User: Which surface of the target does this minibinder cover? The target is a DUF3168 domain-containing protein from Halobacteria.

Target: MTYGSHEALADVIDDLRNHDDLVDLLEDGSAIDEGWPRKPQDHDIVVRVQPITESSSHMGGGTERVFRFQVSVVATADWRSDQQAPTYQMAKIMHQIAERLDVGAQSPYAEPGEIVSGSWEEVTGNRIALIEDWRVTVRQRR

Starting binder: SRLSRRERFRRIAEHHLELIVILISMLQEAEREAAADPASTEQQRANLRVAIALLEELKTEILEKVA

Predicted complex (target, then binder):
Amino acid sequence: MTYGSHEALADVIDDLRNHDDLVDLLEDGSAIDEGWPRKPQDHDIVVRVQPITESSSHMGGGTERVFRFQVSVVATADWRSDQQAPTYQMAKIMHQIAERLDVGAQSPYAEPGEIVSGSWEEVTGNRIALIEDWRVTVRQRR
Amino acid sequence: SRLSRRERFRRIAEHHLELIVILISMLQEAEREAAADPASTEQQRANLRVAIALLEELKTEILEKVA
Repeated sequence: MTYGSHEALADVIDDLRNHDDLVDLLEDGSAIDEGWPRKPQDHDIVVRVQPITESSSHMGGGTERVFRFQVSVVATADWRSDQQAPTYQMAKIMHQIAERLDVGAQSPYAEPGEIVSGSWEEVTGNRIALIEDWRVTVRQRR
Repeated sequence: SRLSRRERFRRIAEHHLELIVILISMLQEAEREAAADPASTEQQRANLRVAIALLEELKTEILEKVA
């Protein structure tokens, strides 16, 4: 019955998959999923959501929970090849993710998501990942 | 904090502008490396210049939206 990190992660993914401006940049919503891309991908760029932590506090009227999760925009091919570098598209995708998460998730926790940090990394095969940590606060009444 | 939606957007945009600057820097380094590499192709170098130009344009668009 309790709204937990599994439900919060699923809601984030659903919110992103329903954001048409984001989905159009990725061709379709199957590019957005949980976890890290471990298999060859059908899309040039994928979006991955991974849980980081959950914390909670109890108050007389209910529970407040803070979910931290990571959103990664990952290029699936070498960004330095003879093909056009994906960096522009990746930056646009990252901005659309933030635009959606700032609006806030589904009621009842209506608080806007908050960006915590951002970074980037090169991964195997000269691929780039843009990585942002986000948090969502959920209040559940008794 | 009870920031307005416009102020929250500004904060997000400033964060992303910083990332865009980093991406441009990485592409410029790649362009310098390609210019010195006899194995690089003209298409590869042109693609890097296009990517830089597009990111510079995106940076300007974001700056105008937060102004």

Reply: The binder's two helices lie across a target helix, the neighboring strands and a loop. All structures and binding changes here are computed predictions, unconfirmed by measurement. Residues mentioned with numbers up to 67 are the binder's; higher numbers are the target's. Each round is compared with the template, the best design so far.

User: Binder His16 rests against target Met94 and His95 and hydrogen-bonds to Glu132. Is the His16→Tyr variant expected to bind less well than the template?

Reply: Yes, its predicted binding is much weaker. Tyrosine keeps Met94 and Glu132 but trades His95 for Ala98, while binder Ile12 and Ile22 lose contacts. The larger ring may shift the helix.

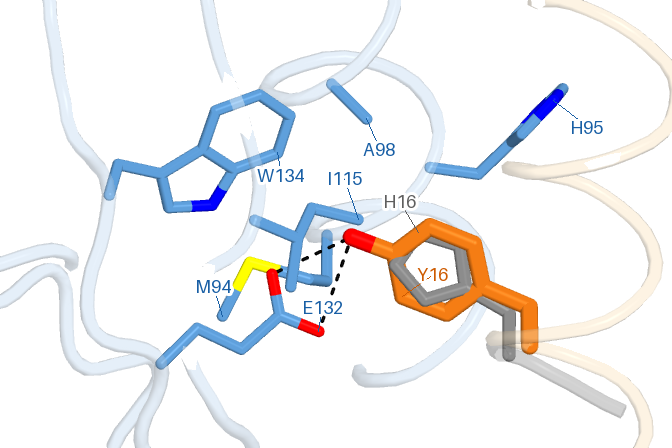
His16→Tyr near Met94, His95 and Glu132, with the old side chain gray, the new orange and target residues blue. Each close-up shows one of several predicted models, with close polar atoms joined by dashes; the text goes by what most predictions agree on, which may be fewer bonds.

User: Binder Glu33 forms a salt bridge with Arg80. With Glu33→Trp and His16→Trp, would the complex be more or less stable?

Reply: Far less stable, by prediction. No reliable binding arrangement emerges, so contacts cannot explain the result, though crowding at position 16 is plausible.

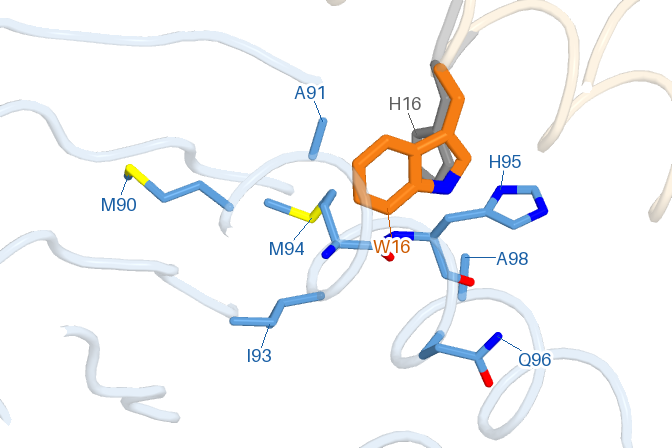
His16→Trp, laid onto the earlier design's pose, near target Met94, His95 and Ala98.

User: Phe9 grazes His95, Met26 lies against Trp79, Trp120 and Ile128, and Leu55 meets Thr87 and Tyr88. What is the effect of Phe9→Leu, Met26→Arg and Leu55→Asn?

Reply: Strongly negative for predicted binding. This variant cannot be placed with confidence either. Putting polar groups at two hydrophobic contacts may be responsible, but the substitutions cannot be separated.

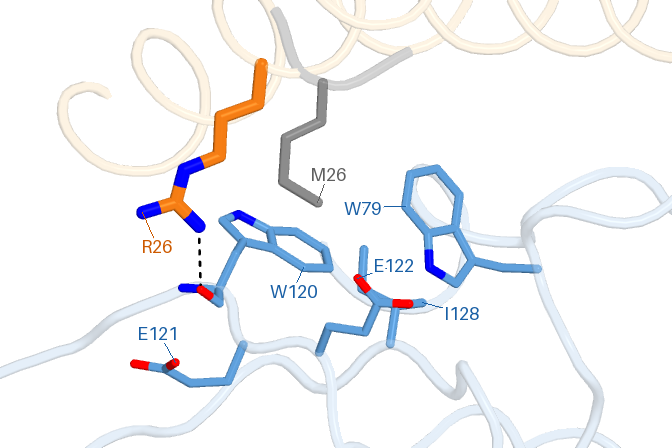
Met26→Arg beside target Trp79, Trp120 and Ile128.

User: Asn47 hydrogen-bonds to the backbone of Asp82 and touches Gln84. With Asn47→Gly and His16→Asn, does the binder hold on as well as before?

Reply: No, its predicted hold is far weaker. Asn16 bonds to His95 but loses Met94 and Glu132, and Gly47 only skims the loop. Two anchors probably loosen at once.

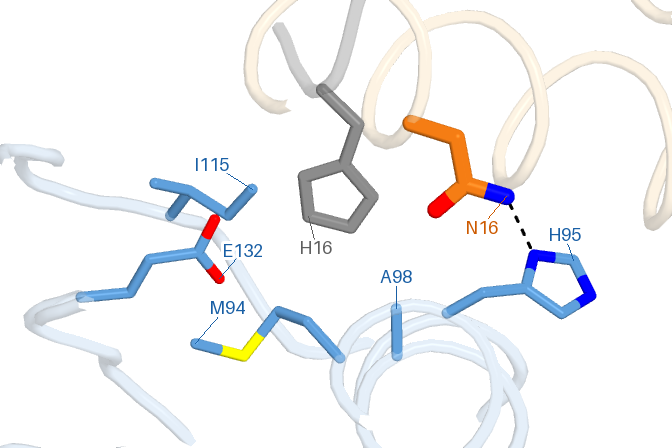
His16→Asn among target Met94, His95 and Glu132.

User: Leu23 sits against Thr87 and Leu130. Suppose Leu23→Asn is introduced. What happens to binding?

Reply: It is expected to weaken. Asn23 hydrogen-bonds to Thr87 and touches Trp120 but leaves Leu130. One hydrogen bond may not repay the cost of burying an amide in largely nonpolar surroundings.

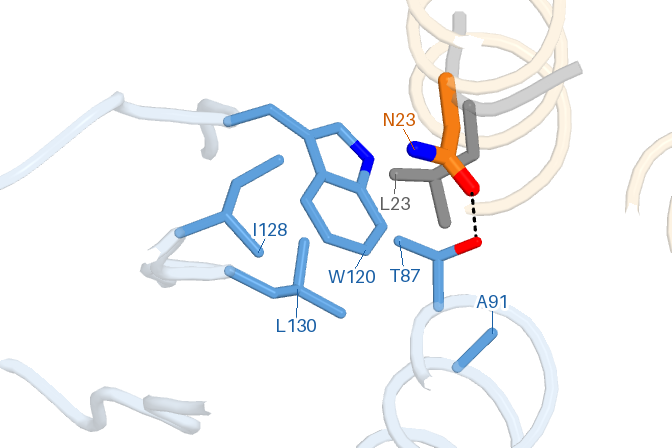
Leu23→Asn near target Thr87, Trp120 and Leu130.

User: Ile20 brushes Ala91, Ile22 leans on Trp120, and Glu33 pairs with Arg80. Is a variant with Ile20→Pro, Ile22→Tyr and Glu33→Asp expected to bind less well?

Reply: Yes, its predicted binding is weaker. Tyr22 and Asp33 keep the same partners, but Pro20 has no lasting contact and binder Met26 loses Trp120. Proline, which disrupts helices, is a likely culprit, though it is not tested alone.

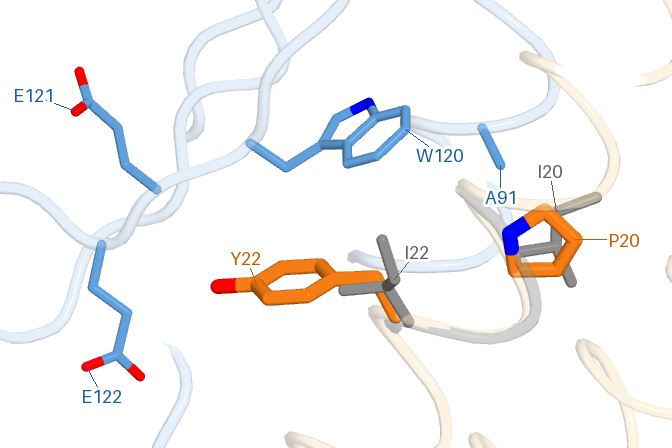
Ile22→Tyr and Ile20→Pro with target Ala91 and Trp120.

User: Met26 meets target Trp79, Trp120 and Ile128, while Asn47 holds the loop. Would Met26→Gln with Asn47→His make the complex more or less stable?

Reply: Less stable, as modelled. His47 bonds to the backbone of Asp82 and Gln84, while Gln26 keeps the tryptophans but loses Ile128. Poorer hydrophobic packing may outweigh the added loop contacts.

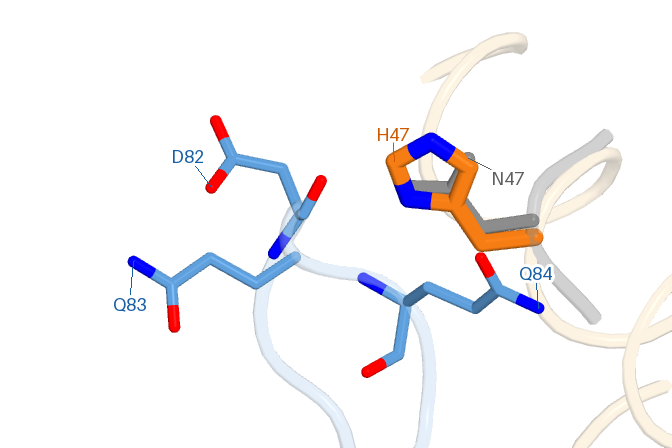
Asn47→His beside target Asp82, Gln83 and Gln84.

User: Leu23 contacts Thr87 and Leu130, and Ala51 just reaches Ala85 and Thr87. What is the effect of Leu23→Ala with Ala51→Ser?

Reply: Positive for predicted binding, so both enter the template. Ala23 touches Thr87 and Trp120, and Ser51 hydrogen-bonds to the backbone of Ala85. Hydrogen bonds also form from binder His15 to Glu132 and between the Leu19 backbone and Trp120. The smaller side chain may let the helix settle, although serine could share the credit.

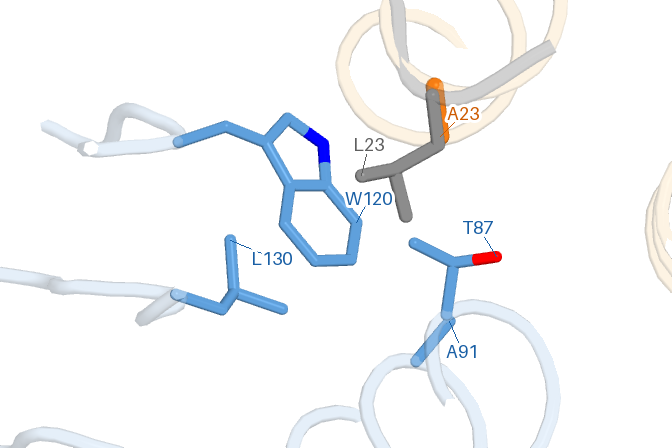
Leu23→Ala near target Thr87, Trp120 and Leu130.

User: With Ala23 now against Thr87 and Trp120, does an Ala23→Ile variant hold on as well?

Reply: No, it is predicted to hold on far less well. Ile23 reaches Leu130 instead of Trp120, and those His15 and Leu19 hydrogen bonds disappear. A bulky, branched side chain here probably props the helix away from the target.

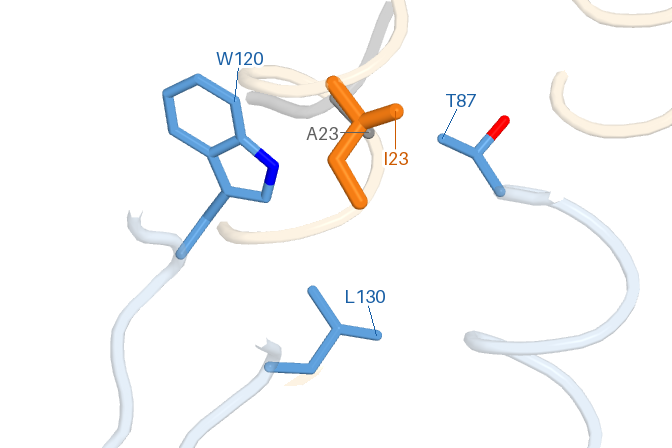
Ala23→Ile among target Thr87, Trp120 and Leu130.

User: Phe9 makes only glancing contact with His95 and Glu99. Suppose Phe9→Lys goes in. What happens?

Reply: Binding is expected to improve, and Lys9 joins the template. It only grazes Glu99 and Asp102 in this model, so direct contacts explain little. A positive charge plausibly suits this acidic patch better than an aromatic ring.

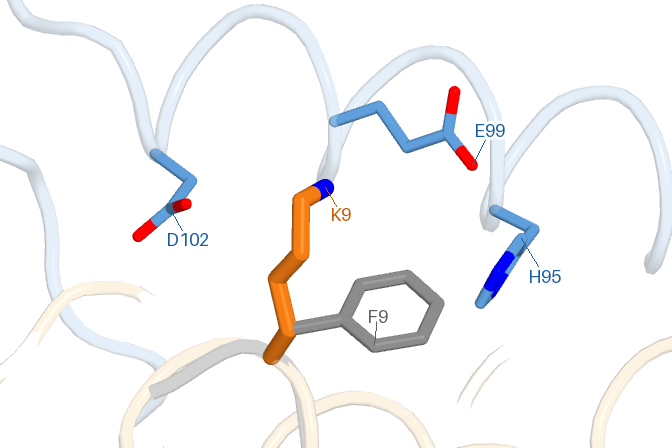
Phe9→Lys near target His95, Glu99 and Asp102.

User: Leu54 rests on Tyr88. Is the Leu54→Trp variant expected to bind less well?

Reply: No, comparable binding is predicted, and the template keeps leucine. Tryptophan touches Gln84 as well as Tyr88, while binder Gln44 loses its hydrogen bond to Asp82. There seems to be room for bulk but little reward.

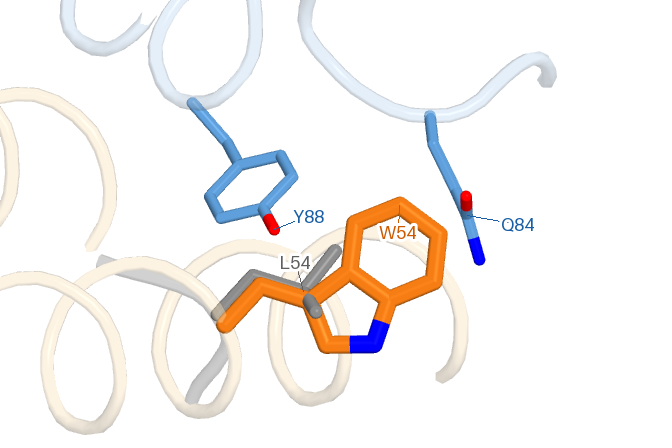
Leu54→Trp beside target Gln84 and Tyr88.

User: Leu17 has no consistent target contact, Leu54 touches Tyr88, and Leu58 meets Tyr88, Ala91 and Lys92. With Leu17→Ala, Leu54→Arg and Leu58→Val, is the complex more or less stable?

Reply: More stable, by prediction, and all three carry forward. Arg54 lies along Tyr88 and hydrogen-bonds to it and Gln84. Val58 keeps Tyr88 and Lys92, while binder Met26, Leu27 and Val50 gain loop contacts. The helices may seat better, but this round cannot say which substitution matters.

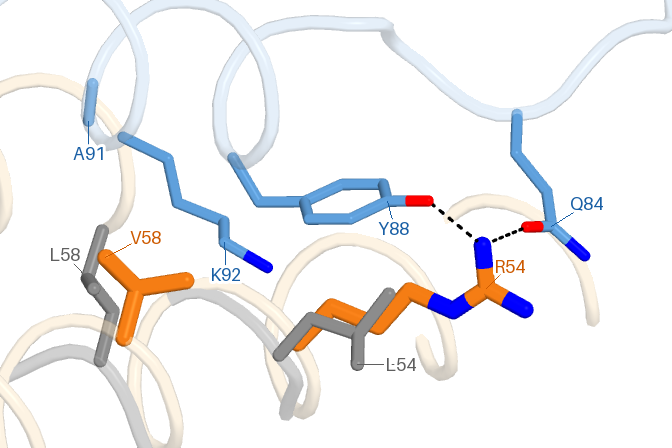
Leu58→Val and Leu54→Arg near target Gln84, Tyr88 and Lys92.

User: In this template, Lys9 forms a salt bridge with Glu99, His15 touches Ile115, His16 meets Met94 and His95, and both binder histidines bond to Glu132. What is the effect of Lys9→Arg, His15→Pro and His16→Asn?

Reply: Negative for computed binding. Arg9 loses the salt bridge, and although Pro15 keeps Ile115 and Asn16 bonds to His95, neither bonds to Glu132. Those losses, perhaps with a proline-distorted helix, could explain the decline.

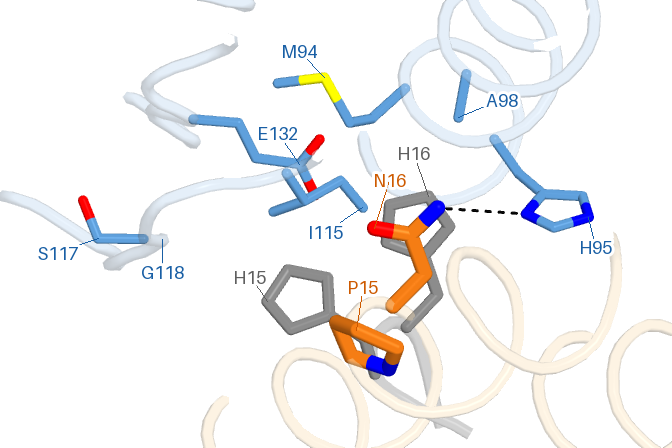
His16→Asn and His15→Pro near target His95, Ile115 and Glu132.

User: Arg54 hydrogen-bonds to Gln84 and Tyr88. Does an Arg54→Met variant still hold on as well?

Reply: Yes, about as well in the prediction, so arginine stays. Methionine loses both hydrogen bonds but still covers Tyr88, suggesting that those bonds add little.

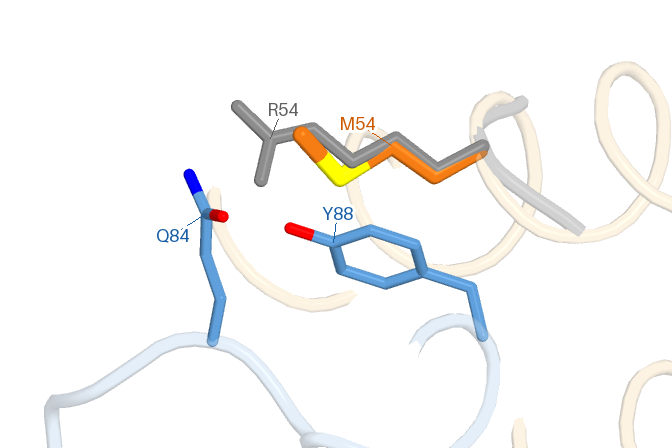
Arg54→Met beside target Gln84 and Tyr88.

User: Suppose His16→Asn and Arg54→Asp are combined, changing the partners of Met94, His95 and Glu132 and of Gln84 and Tyr88. What happens?

Reply: Binding is expected to weaken. Asp54 still bonds to Gln84 and touches Tyr88, but Asn16 keeps only His95, and binder His15 also loses Glu132. Since position 54 tolerates other changes, position 16 is the likelier cause, though aspartate may contribute.

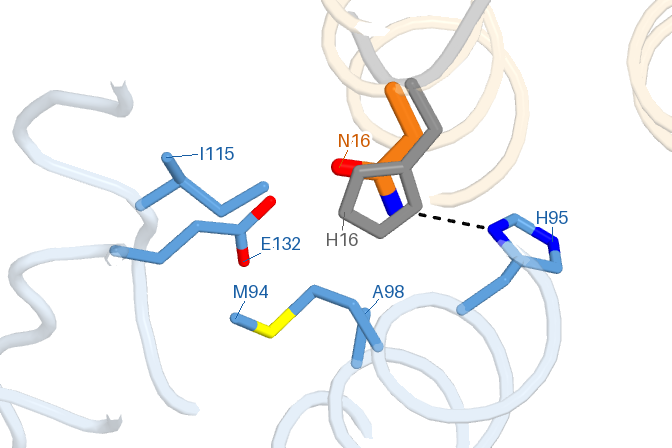
His16→Asn near target Met94, His95 and Glu132.

User: His15 contacts Ile115 and Glu132, Val50 touches Gln84, and Arg54 bonds to Gln84 and Tyr88. Is a variant with His15→Leu, Val50→Glu and Arg54→Leu expected to bind less well?

Reply: No, comparable binding is predicted, and the template is unchanged. Leu15 and Leu54 stay against Ile115 and Tyr88, respectively, and Glu50 hydrogen-bonds to Gln84. Either the lost hydrogen bonds matter little or the new one compensates.

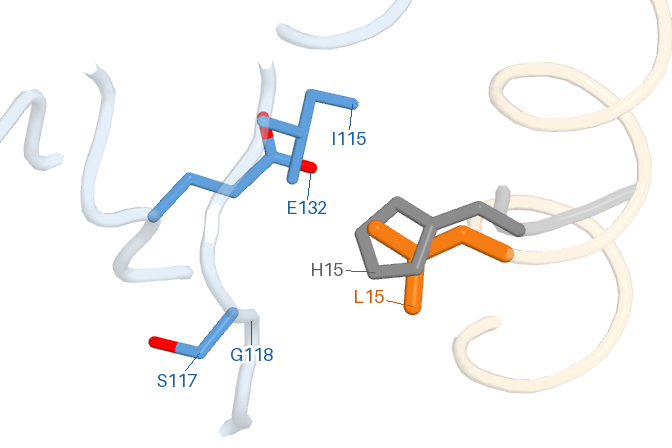
His15→Leu near target Ile115, Ser117 and Glu132.

User: Which design is best overall?

Reply: The one carrying Phe9→Lys, Leu17→Ala, Leu23→Ala, Ala51→Ser, Leu54→Arg and Leu58→Val. It is predicted to bind far better than the start, with a confidently modelled interface.

Final binder: SRLSRRERKRRIAEHHAELIVIAISMLQEAEREAAADPASTEQQRANLRVSIARLEEVKTEILEKVA

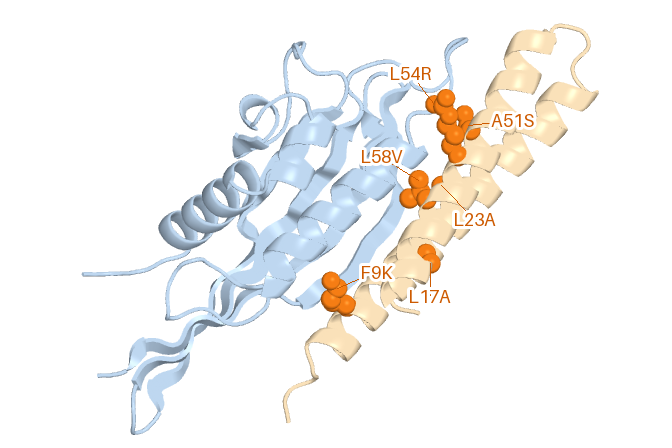
The final complex, with the target pale blue, the binder pale orange and side chains that differ from the start as orange spheres.

User: What does this target want from a binder?

Reply: On the first helix, the predictions favor histidine at 16, fitted against target Met94, His95 and Glu132, and a small nonpolar residue at 23 beside Trp120. They also favor lysine at 9 near the acidic Glu99 and Asp102. Methionine at 26 against Trp79 and Trp120 looks useful, although that evidence comes from combined substitutions.

On the second helix, with the same caveat, they favor Asn47 and Ser51 bonding to the target loop's backbone, and hydrophobic residues at 55 and 58 against Tyr88. Position 54 accepts leucine, methionine, tryptophan or arginine, all of which cover that ring.

The predictions disfavor larger rings or asparagine at 16, isoleucine or asparagine at 23, and probably prolines within the first helix or polar replacements for Met26.